A nanobody against a two-component response regulator

The starting design is a 116-residue nanobody (VHH), modelled against a two-component response regulator from Enterobacterales. All structures and binding outcomes here come from computation, not measurement.

Target sequence: MKAIIVEDEFLAQEELSYLIKQHSSITIEATFDDGLEVLKYLQNHQVDAIFLDINIPSLDGVLLAQNISKFAQRPAIIFITAYKEHAVEAFEIEAFDYILKPYHEARIVTMLQKLEAQHSRSQAQPNSSSRPDAAATALT

Starting nanobody: QLQLVESGGGLVQAGGSLRLSCTASGSANMMGWFRQGPGKEREFVAVISWDGGSTYYVDSVKGRFTISRDNAKNTLYLQMNSLKSEDTAVYYCAALATEGGPHTYWGKGTRVTVSS

Computed backbone of the complex, before any changes:
């Protein structure tokens, strides 16, 4: 499972990256402190999840999430932010989770377990079917 | 298709209490309560994460309302205490789908009327 972190505070990036590495098999492919750089990156890279603070420069994190939510192969969007008042936007873009800072480690660990479990089911369903015979199984 | 059915609304005197329930037809990620008062836009009230670990409330209800969920019953709750006339609204349940792709589902609402 491949992910990116979008967070403009260095210590917040490092803390989240540490927790993800310690408590999951998720690969952090890149970290960003600017929303426009994220959109450029995603033009050429597919990721499974985005950990996103709302307060980032150049492009509001809510607006960034709204753009990403329209992708044909949209990643799971997890908000991790100090901003409480934007929880309604999580429903509008259908985010995976909305986590308020400061957070307990256990809250992140539980979210990561759920995220990986959902990802494994999605990967198993598309790839776990036996290869259908062109004639017989096409009628199902 | 996740279906949400609210209940527990009614008429109550100011200072009274009500408990709203919302039963979902399946499991959901994040769930929340919204409300729409007479002549007003729908506003956010409270949200809870799928595991109950994170909650958030609009300031006007903090200390008076408590959101909770029981995932074994697929049920969301809103305990409303110290009700005020300003709390008069239709209360809507919202949920993010767990399966079938990302989608937000809404209930039809339950009416709460707080009389002075």
């Amino acid at each position: 499972m491949k992910a990116i972190i979008v967070e403009d505070e260095f210590l917040a990036q490092e803390e989240l990256s540490y927790l993800i590495k310690q408590h999951s098999s998720i690969t952090i492919e890149a970290t960003f402190d600017d929303g426009l750089e994220v959109l450029k990156y995603l033009q050429n890279h597919q990721v499974d999840a985005i950990f996103l603070d709302i307060n980032i420069p150049s492009l509001d994190g809510v607006l960034l999430a709204q753009n990403i939510s329209k992708f044909a192969q949209r990643p799971a969007i997890i908000f991790i932010t100090a901003y409480k008042e934007h929880a309604v936007e999580a429903f509008e873009i259908e985010a995976f989770d909305y986590i308020l800072k400061p957070y307990h480690e256990a809250r992140i660990v539980t979210m990561l377990q759920k995220l990986e479990a959902q990802h494994s089911r999605s990967q198993a369903q598309p790839n776990s079917s036996s290869r259908p015979d062109a004639a017989a199984t096409a009628l199902t | 298709q996740l279906q949400l059915v609210e209940s527990g609304g009614g008429l109550v005197q100011a200072g009274g209490s009500l408990r709203l329930s919302c039963t979902a037809s399946g499991s959901a990620n994040m769930m929340g309560w919204f409300r729409q008062g007479p002549g007003k836009e729908r506003e956010f009230v409270a949200v809870i994460s799928w595991d109950g670990g994170s909650t958030y409330y609009v300031d006007s209800v903090k200390g008076r309302f408590t959101i909770s969920r029981d995932n074994a019953k697929n049920t969301l709750y809103l305990q409303m205490n110290s009700l005020k006339s300003e709390d008069t609204a239709v209360y809507y349940c919202a949920a993010l789908a767990t399966e079938g792709g990302p989608h937000t589902y809404w209930g039809k609402g339950t009416r709460v009327t707080v009389s002075s």

Residues are numbered sequentially along each chain, not by an antibody scheme. The binder gathers Met30, Phe34, Val47, Ala94, Leu96 and Thr104 around Phe91, on a target helix. Binder His103 and the backbone of Thr104 hydrogen-bond to Glu94 in the following target loop. Elsewhere, binder Tyr56 rests against target Lys84 and Glu85, and binder Trp50 against target Thr110.

1. Binder His103, which hydrogen-bonds to target Glu94, is changed to Pro. When this mutation enters the starting design, predicted binding is weakened. The mutant cannot be placed reliably on the target, perhaps because proline cannot donate that bond and also constrains the backbone. The starting design remains the parent sequence, the best so far and the basis for the next mutant.

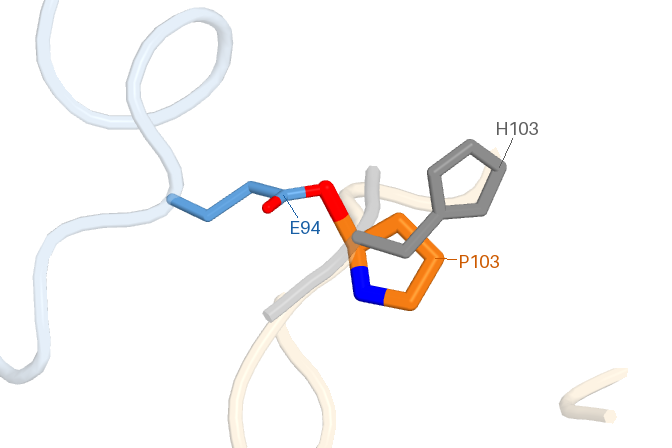
His103 to Pro beside target Glu94, with the old side chain gray, the new one orange and the target blue. Each close-up shows one of several predicted models, with close polar atoms joined by dashes; the discussion ignores those that don't recur across predictions.

2. Binder Met30, lying against target Ala90, Phe91 and Tyr98, becomes Leu. For this mutant, predicted binding is higher. Leucine keeps only the Phe91 contact, so the gain may reflect a less flexible side chain fitting the ring better. Leu30 joins the parent sequence.

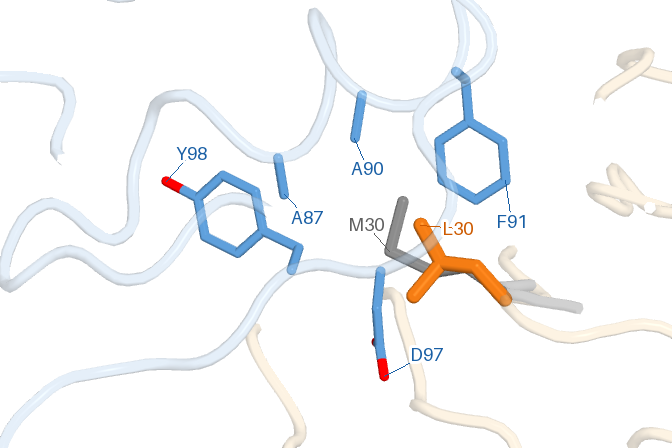
Met30 to Leu, with target Ala90, Phe91 and Tyr98.

3. Binder Leu96, which touches target Phe91, Glu94 and Ala95, becomes Phe. In the presence of this mutation, modelled binding appears greatly diminished. No dependable arrangement emerges, and the rigid ring may be too bulky for this site. Leu96 stays.

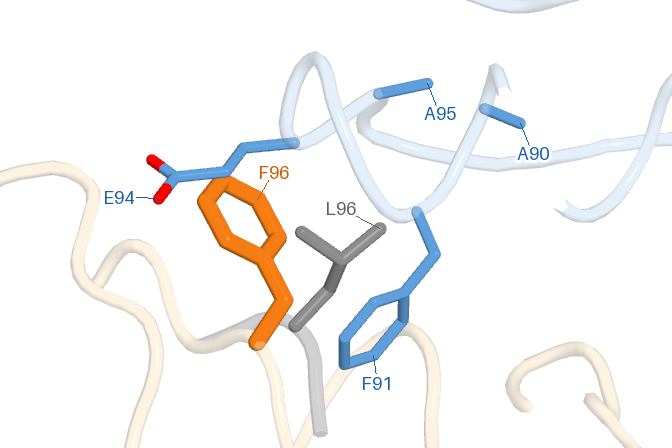
Leu96 to Phe, with target Phe91, Glu94 and Ala95.

4. Binder Pro102 rests against target Glu94. The mutant assessed here is Pro102 to Ser, and its predicted binding is on par with the parent sequence. The nanobody shifts: Ser102 meets target Phe96, while binder Asn29, Val47 and Trp50 reach target Asp97, Ala87 and Arg107, respectively. These contacts may offset the loss of proline's rigidity. The mutation is not kept.

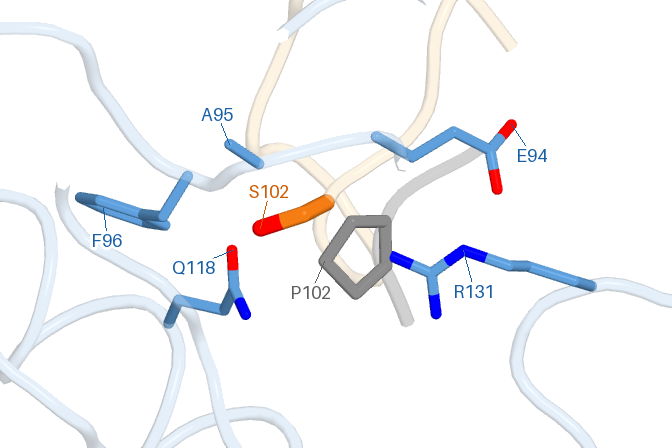
Pro102 to Ser, with target Glu94 and Phe96.

5. Binder Tyr56 lies along target Lys84 and Glu85. Should Tyr56 to Arg be adopted, the target is expected to be held far more weakly. The mutant's placement is uncertain. Arginine could in principle pair with Glu85, but repulsion from Lys84 or loss of the flat ring may matter more. Tyr56 stays.

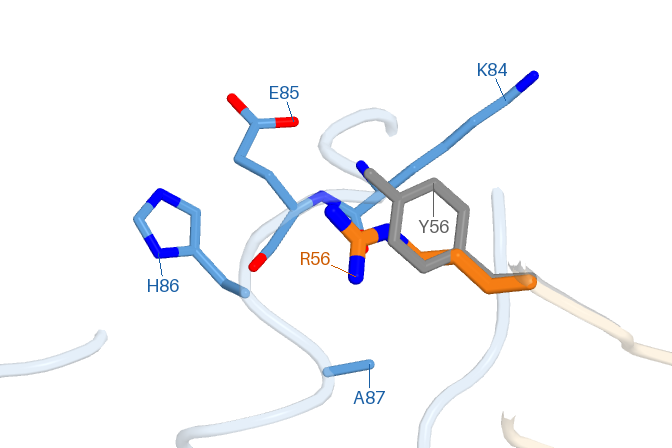
Tyr56 to Arg, laid onto the earlier design's pose, with target Lys84 and Glu85.

6. Binder Thr104 touches target Phe91 and hydrogen-bonds to its backbone, while its own backbone bonds to target Glu94. Engineered into the parent sequence, Thr104 to Ile sharply loosens predicted binding. No convincing complex forms in the model. Isoleucine keeps threonine's branching but is larger and lacks the hydroxyl, suggesting that a small hydrogen-bond donor matters here. Thr104 stays.

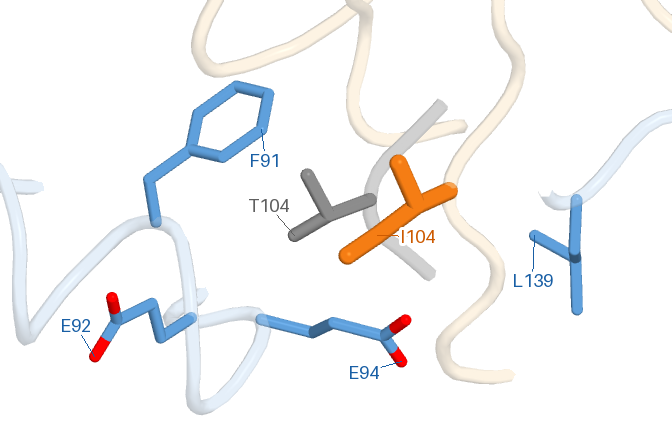
Thr104 to Ile, with target Phe91 and Glu94.

7. Binder Leu96, seated against target Phe91, Glu94 and Ala95, becomes Gln. When this mutation is introduced, predicted binding is greatly weakened. The docking is unreliable, and a polar amide probably makes a poor partner for Phe91. Together with the Phe mutant, this suggests that both shape and hydrophobicity count. Leu96 is retained.

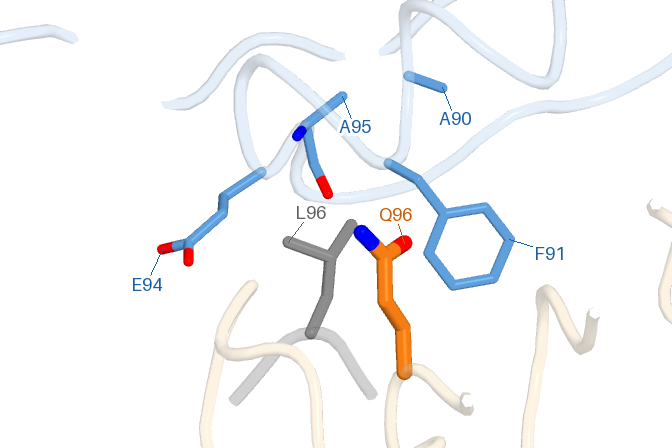
Leu96 to Gln, with target Phe91, Glu94 and Ala95.

8. Binder Thr98 contacts target Phe96 and Gln118, and its backbone hydrogen-bonds to the latter. For Thr98 to Phe, computed binding is lower. The new contacts cannot be read with confidence, though a large ring might crowd the loop away from the target. Thr98 stays.

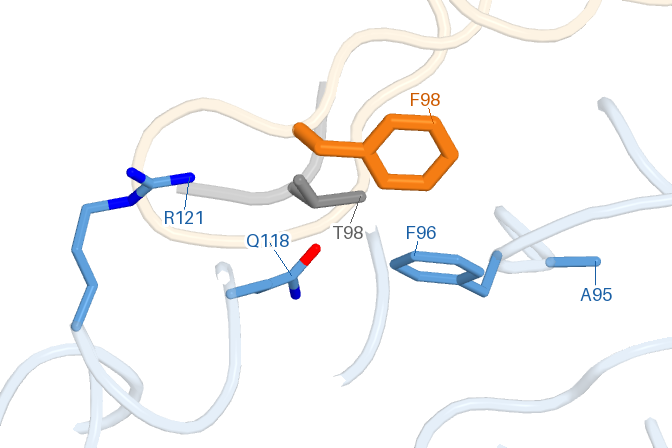
Thr98 to Phe, with target Phe96 and Gln118.

9. Binder Gly52 has no consistent contact with the target. With Gly52 to Asp present, predicted binding appears greatly enhanced. Asp52 lies against target Arg107 and forms a salt bridge with it. Binder Asp51 also gains contact with Arg107 and a salt bridge to target Lys114, and binder Asn29 meets target Asp97. Binder Trp50 leaves target Thr110 and Lys114, and binder Thr98 no longer rests on target Gln118. Pairing acids with this basic helix face apparently outweighs those losses. Asp52 joins Leu30 in the parent sequence.

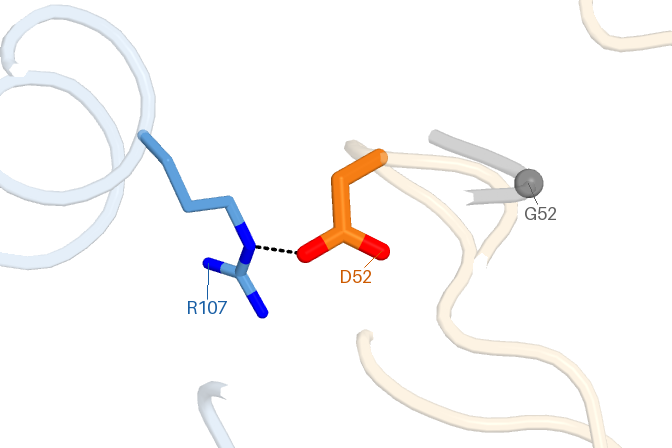
Gly52 to Asp beside target Arg107, with the old binder laid onto the new pose.

10. Binder Asn29 touches target Asp97 and hydrogen-bonds to target Lys114 and the Phe96 backbone. Here the mutant is Asn29 to Asp, and its predicted binding is far weaker than that of the parent sequence. Asp29 forms a salt bridge with Lys114, but the nanobody moves, and its Ser49 and Asp52 lose their hold on target Arg107. Aspartate lacks the amide's hydrogen-bond donor and may be repelled by Asp97, so a new salt bridge need not be a net gain. Asn29 stays.

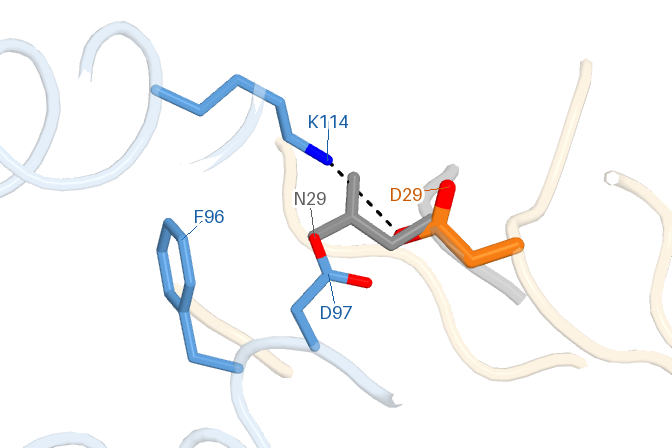
Asn29 to Asp, with target Phe96, Asp97 and Lys114.

11. Binder Ala95 only grazes target Phe91. Should Ala95 to Met be adopted, the target is predicted to be held more weakly. Methionine also just brushes the ring. Binder Tyr56 trades target Glu85 for Leu100, and binder Asp51 loses its packing against target Arg107, so the added bulk may act indirectly. Ala95 stays.

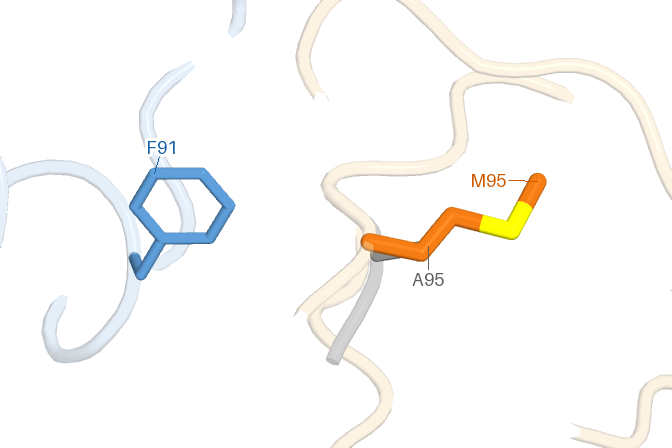
Ala95 to Met, with target Phe91.

12. Binder His103 now both touches and hydrogen-bonds to target Glu94. Built into the parent sequence, His103 to Asn greatly loosens modelled binding. Asparagine still touches Glu94 but bonds to its backbone. The nanobody shifts, its Pro102 leaves target Phe96, and its Thr104 loses the backbone bond to Glu94. The altered bonding probably pulls the loop out of register. His103 stays.

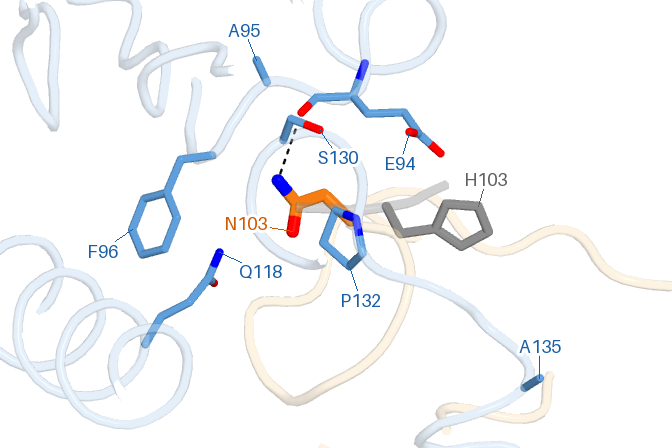
His103 to Asn, with target Glu94 and Phe96.

13. Binder Thr104, bonded to the target's Phe91 backbone and through its own backbone to Glu94, becomes His. When this mutation is introduced, computed binding is severely weakened, and no trustworthy placement is found. Histidine can donate a hydrogen bond, but its ring probably cannot do so within the space that threonine occupies. Thr104 is retained.

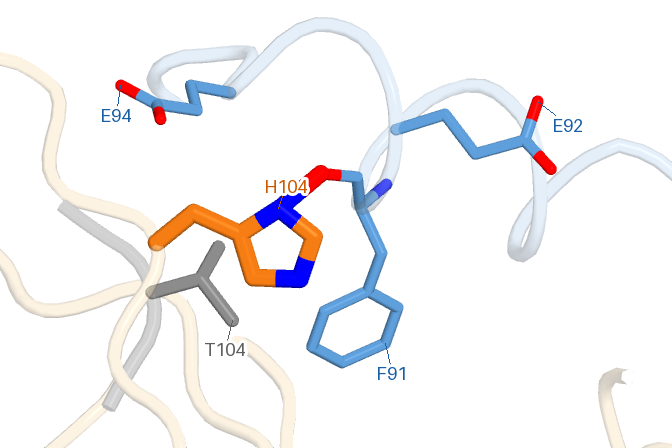
Thr104 to His, with target Phe91 and Glu94.

14. In the current parent sequence, binder Pro102 leans on target Phe96. For Pro102 to Gln, predicted binding is lower. Glutamine touches target Ala95 and Phe96 and bonds to the Glu94 backbone, but binder His103 loses its packing against Glu94. Disturbing that neighbour may cost more than the new contacts supply. Pro102 stays.

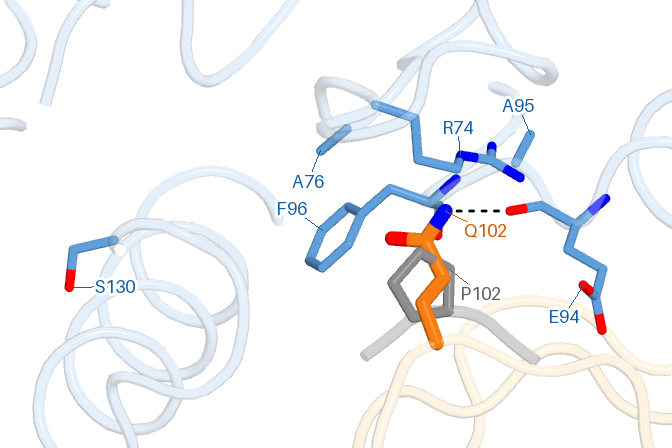
Pro102 to Gln, with target Glu94, Ala95 and Phe96.

15. Binder Pro102, against target Phe96, becomes Asn. In the presence of this mutation, modelled binding appears diminished. Asparagine keeps the Phe96 contact and hydrogen-bonds to target Gln118. However, binder His103 lets go of target Glu94, and binder Asp51 loses packing against target Arg107. Both amides thus seem to unsettle His103, whereas the smaller serine is tolerated in an earlier parent sequence. Pro102 is retained.

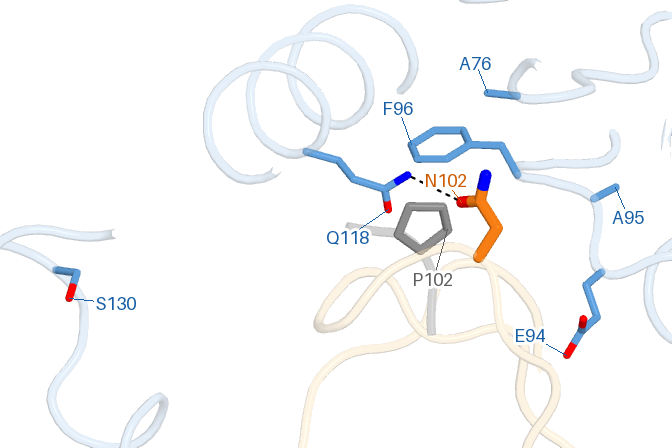
Pro102 to Asn, with target Glu94, Phe96 and Gln118.

16. Binder His103 lies against target Glu94 and hydrogen-bonds to it. The mutant under study is His103 to Thr, and its predicted binding is weaker than that of the parent sequence. Threonine scarcely reaches Glu94 and is probably too short to replace the bond. Binder Asp51 also moves its packing from target Arg107 to Thr110. His103 stays.

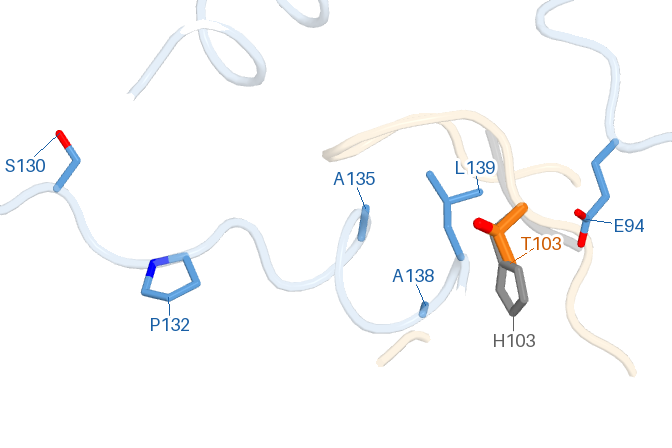
His103 to Thr, with target Glu94, Ser130 and Pro132.

17. Binder Leu30 sits against target Phe91. Should Leu30 to Ile be adopted, the target is expected to be held much more weakly. Isoleucine only skims target Phe91, Asp97, Tyr98 and Arg107. Binder Asp51 and Asp52 lose their packing against Arg107, and the Asp52 salt bridge breaks. Branching next to the backbone, which neither Leu nor Met has, probably spoils the fit. Leu30 stays.

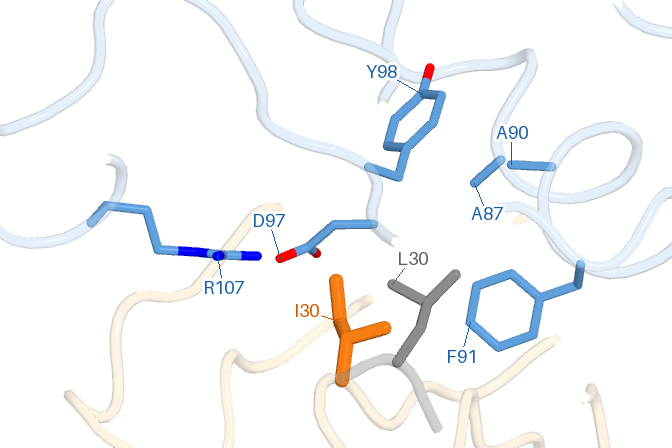
Leu30 to Ile, with target Phe91, Asp97, Tyr98 and Arg107.

18. Binder Thr104, with its hydrogen bonds to target Glu94 and the Phe91 backbone, becomes Asp. Engineered into the parent sequence, this mutation greatly loosens predicted binding. The complex cannot be modelled confidently. A carboxylate cannot replace the hydroxyl as a donor, and nearby Glu94 may repel it. Thr104 stays.

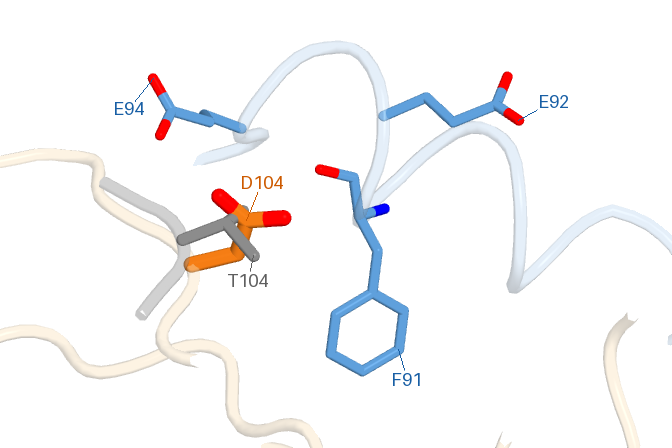
Thr104 to Asp, with target Phe91, Glu92 and Glu94.

The best design overall carries Met30 to Leu and Gly52 to Asp. Its predicted binding is far better than that of the starting design, and its interface is modelled with moderate confidence.

Final nanobody: QLQLVESGGGLVQAGGSLRLSCTASGSANLMGWFRQGPGKEREFVAVISWDDGSTYYVDSVKGRFTISRDNAKNTLYLQMNSLKSEDTAVYYCAALATEGGPHTYWGKGTRVTVSS

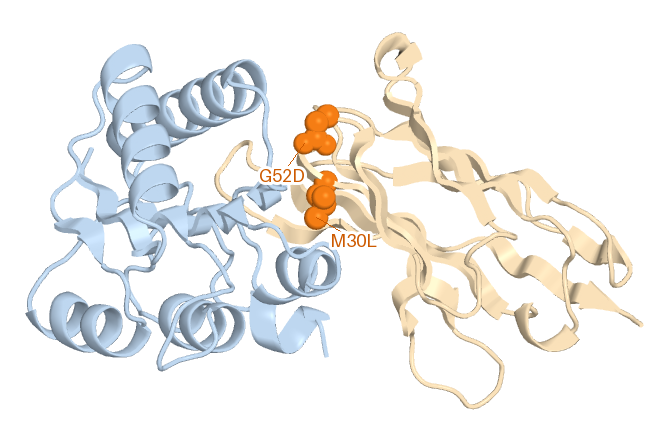
The final complex, with the target pale blue, the binder pale orange and the mutated side chains, Leu30 and Asp52, as orange spheres.

For this target, the predictions favor a closely fitted hydrophobic cradle around Phe91, built from binder Leu30, Phe34, Val47, Ala94 and Leu96. Leucine does best among the residues tried at positions 30 and 96. They also favor acids at binder positions 51 and 52, facing the target helix that bears Arg107 and Lys114. Position 29, beside target Asp97, fares better with a neutral amide.

Along the target loop from Glu94 to Phe96, the favored binder residues are a compact Thr98, proline or perhaps serine at 102, and the hydrogen-bonding His103 and Thr104. An aromatic Tyr56 suits target Lys84 and Glu85.

The predictions argue against extra bulk at binder positions 95, 96 and 98, a polar residue at 96, isoleucine at 30, arginine at 56, amides at 102 and acids at 29 or 104. They also disfavor every replacement tried for His103 and Thr104. A new contact seems most useful when it leaves the hold on target Phe91, Glu94 and Arg107 intact.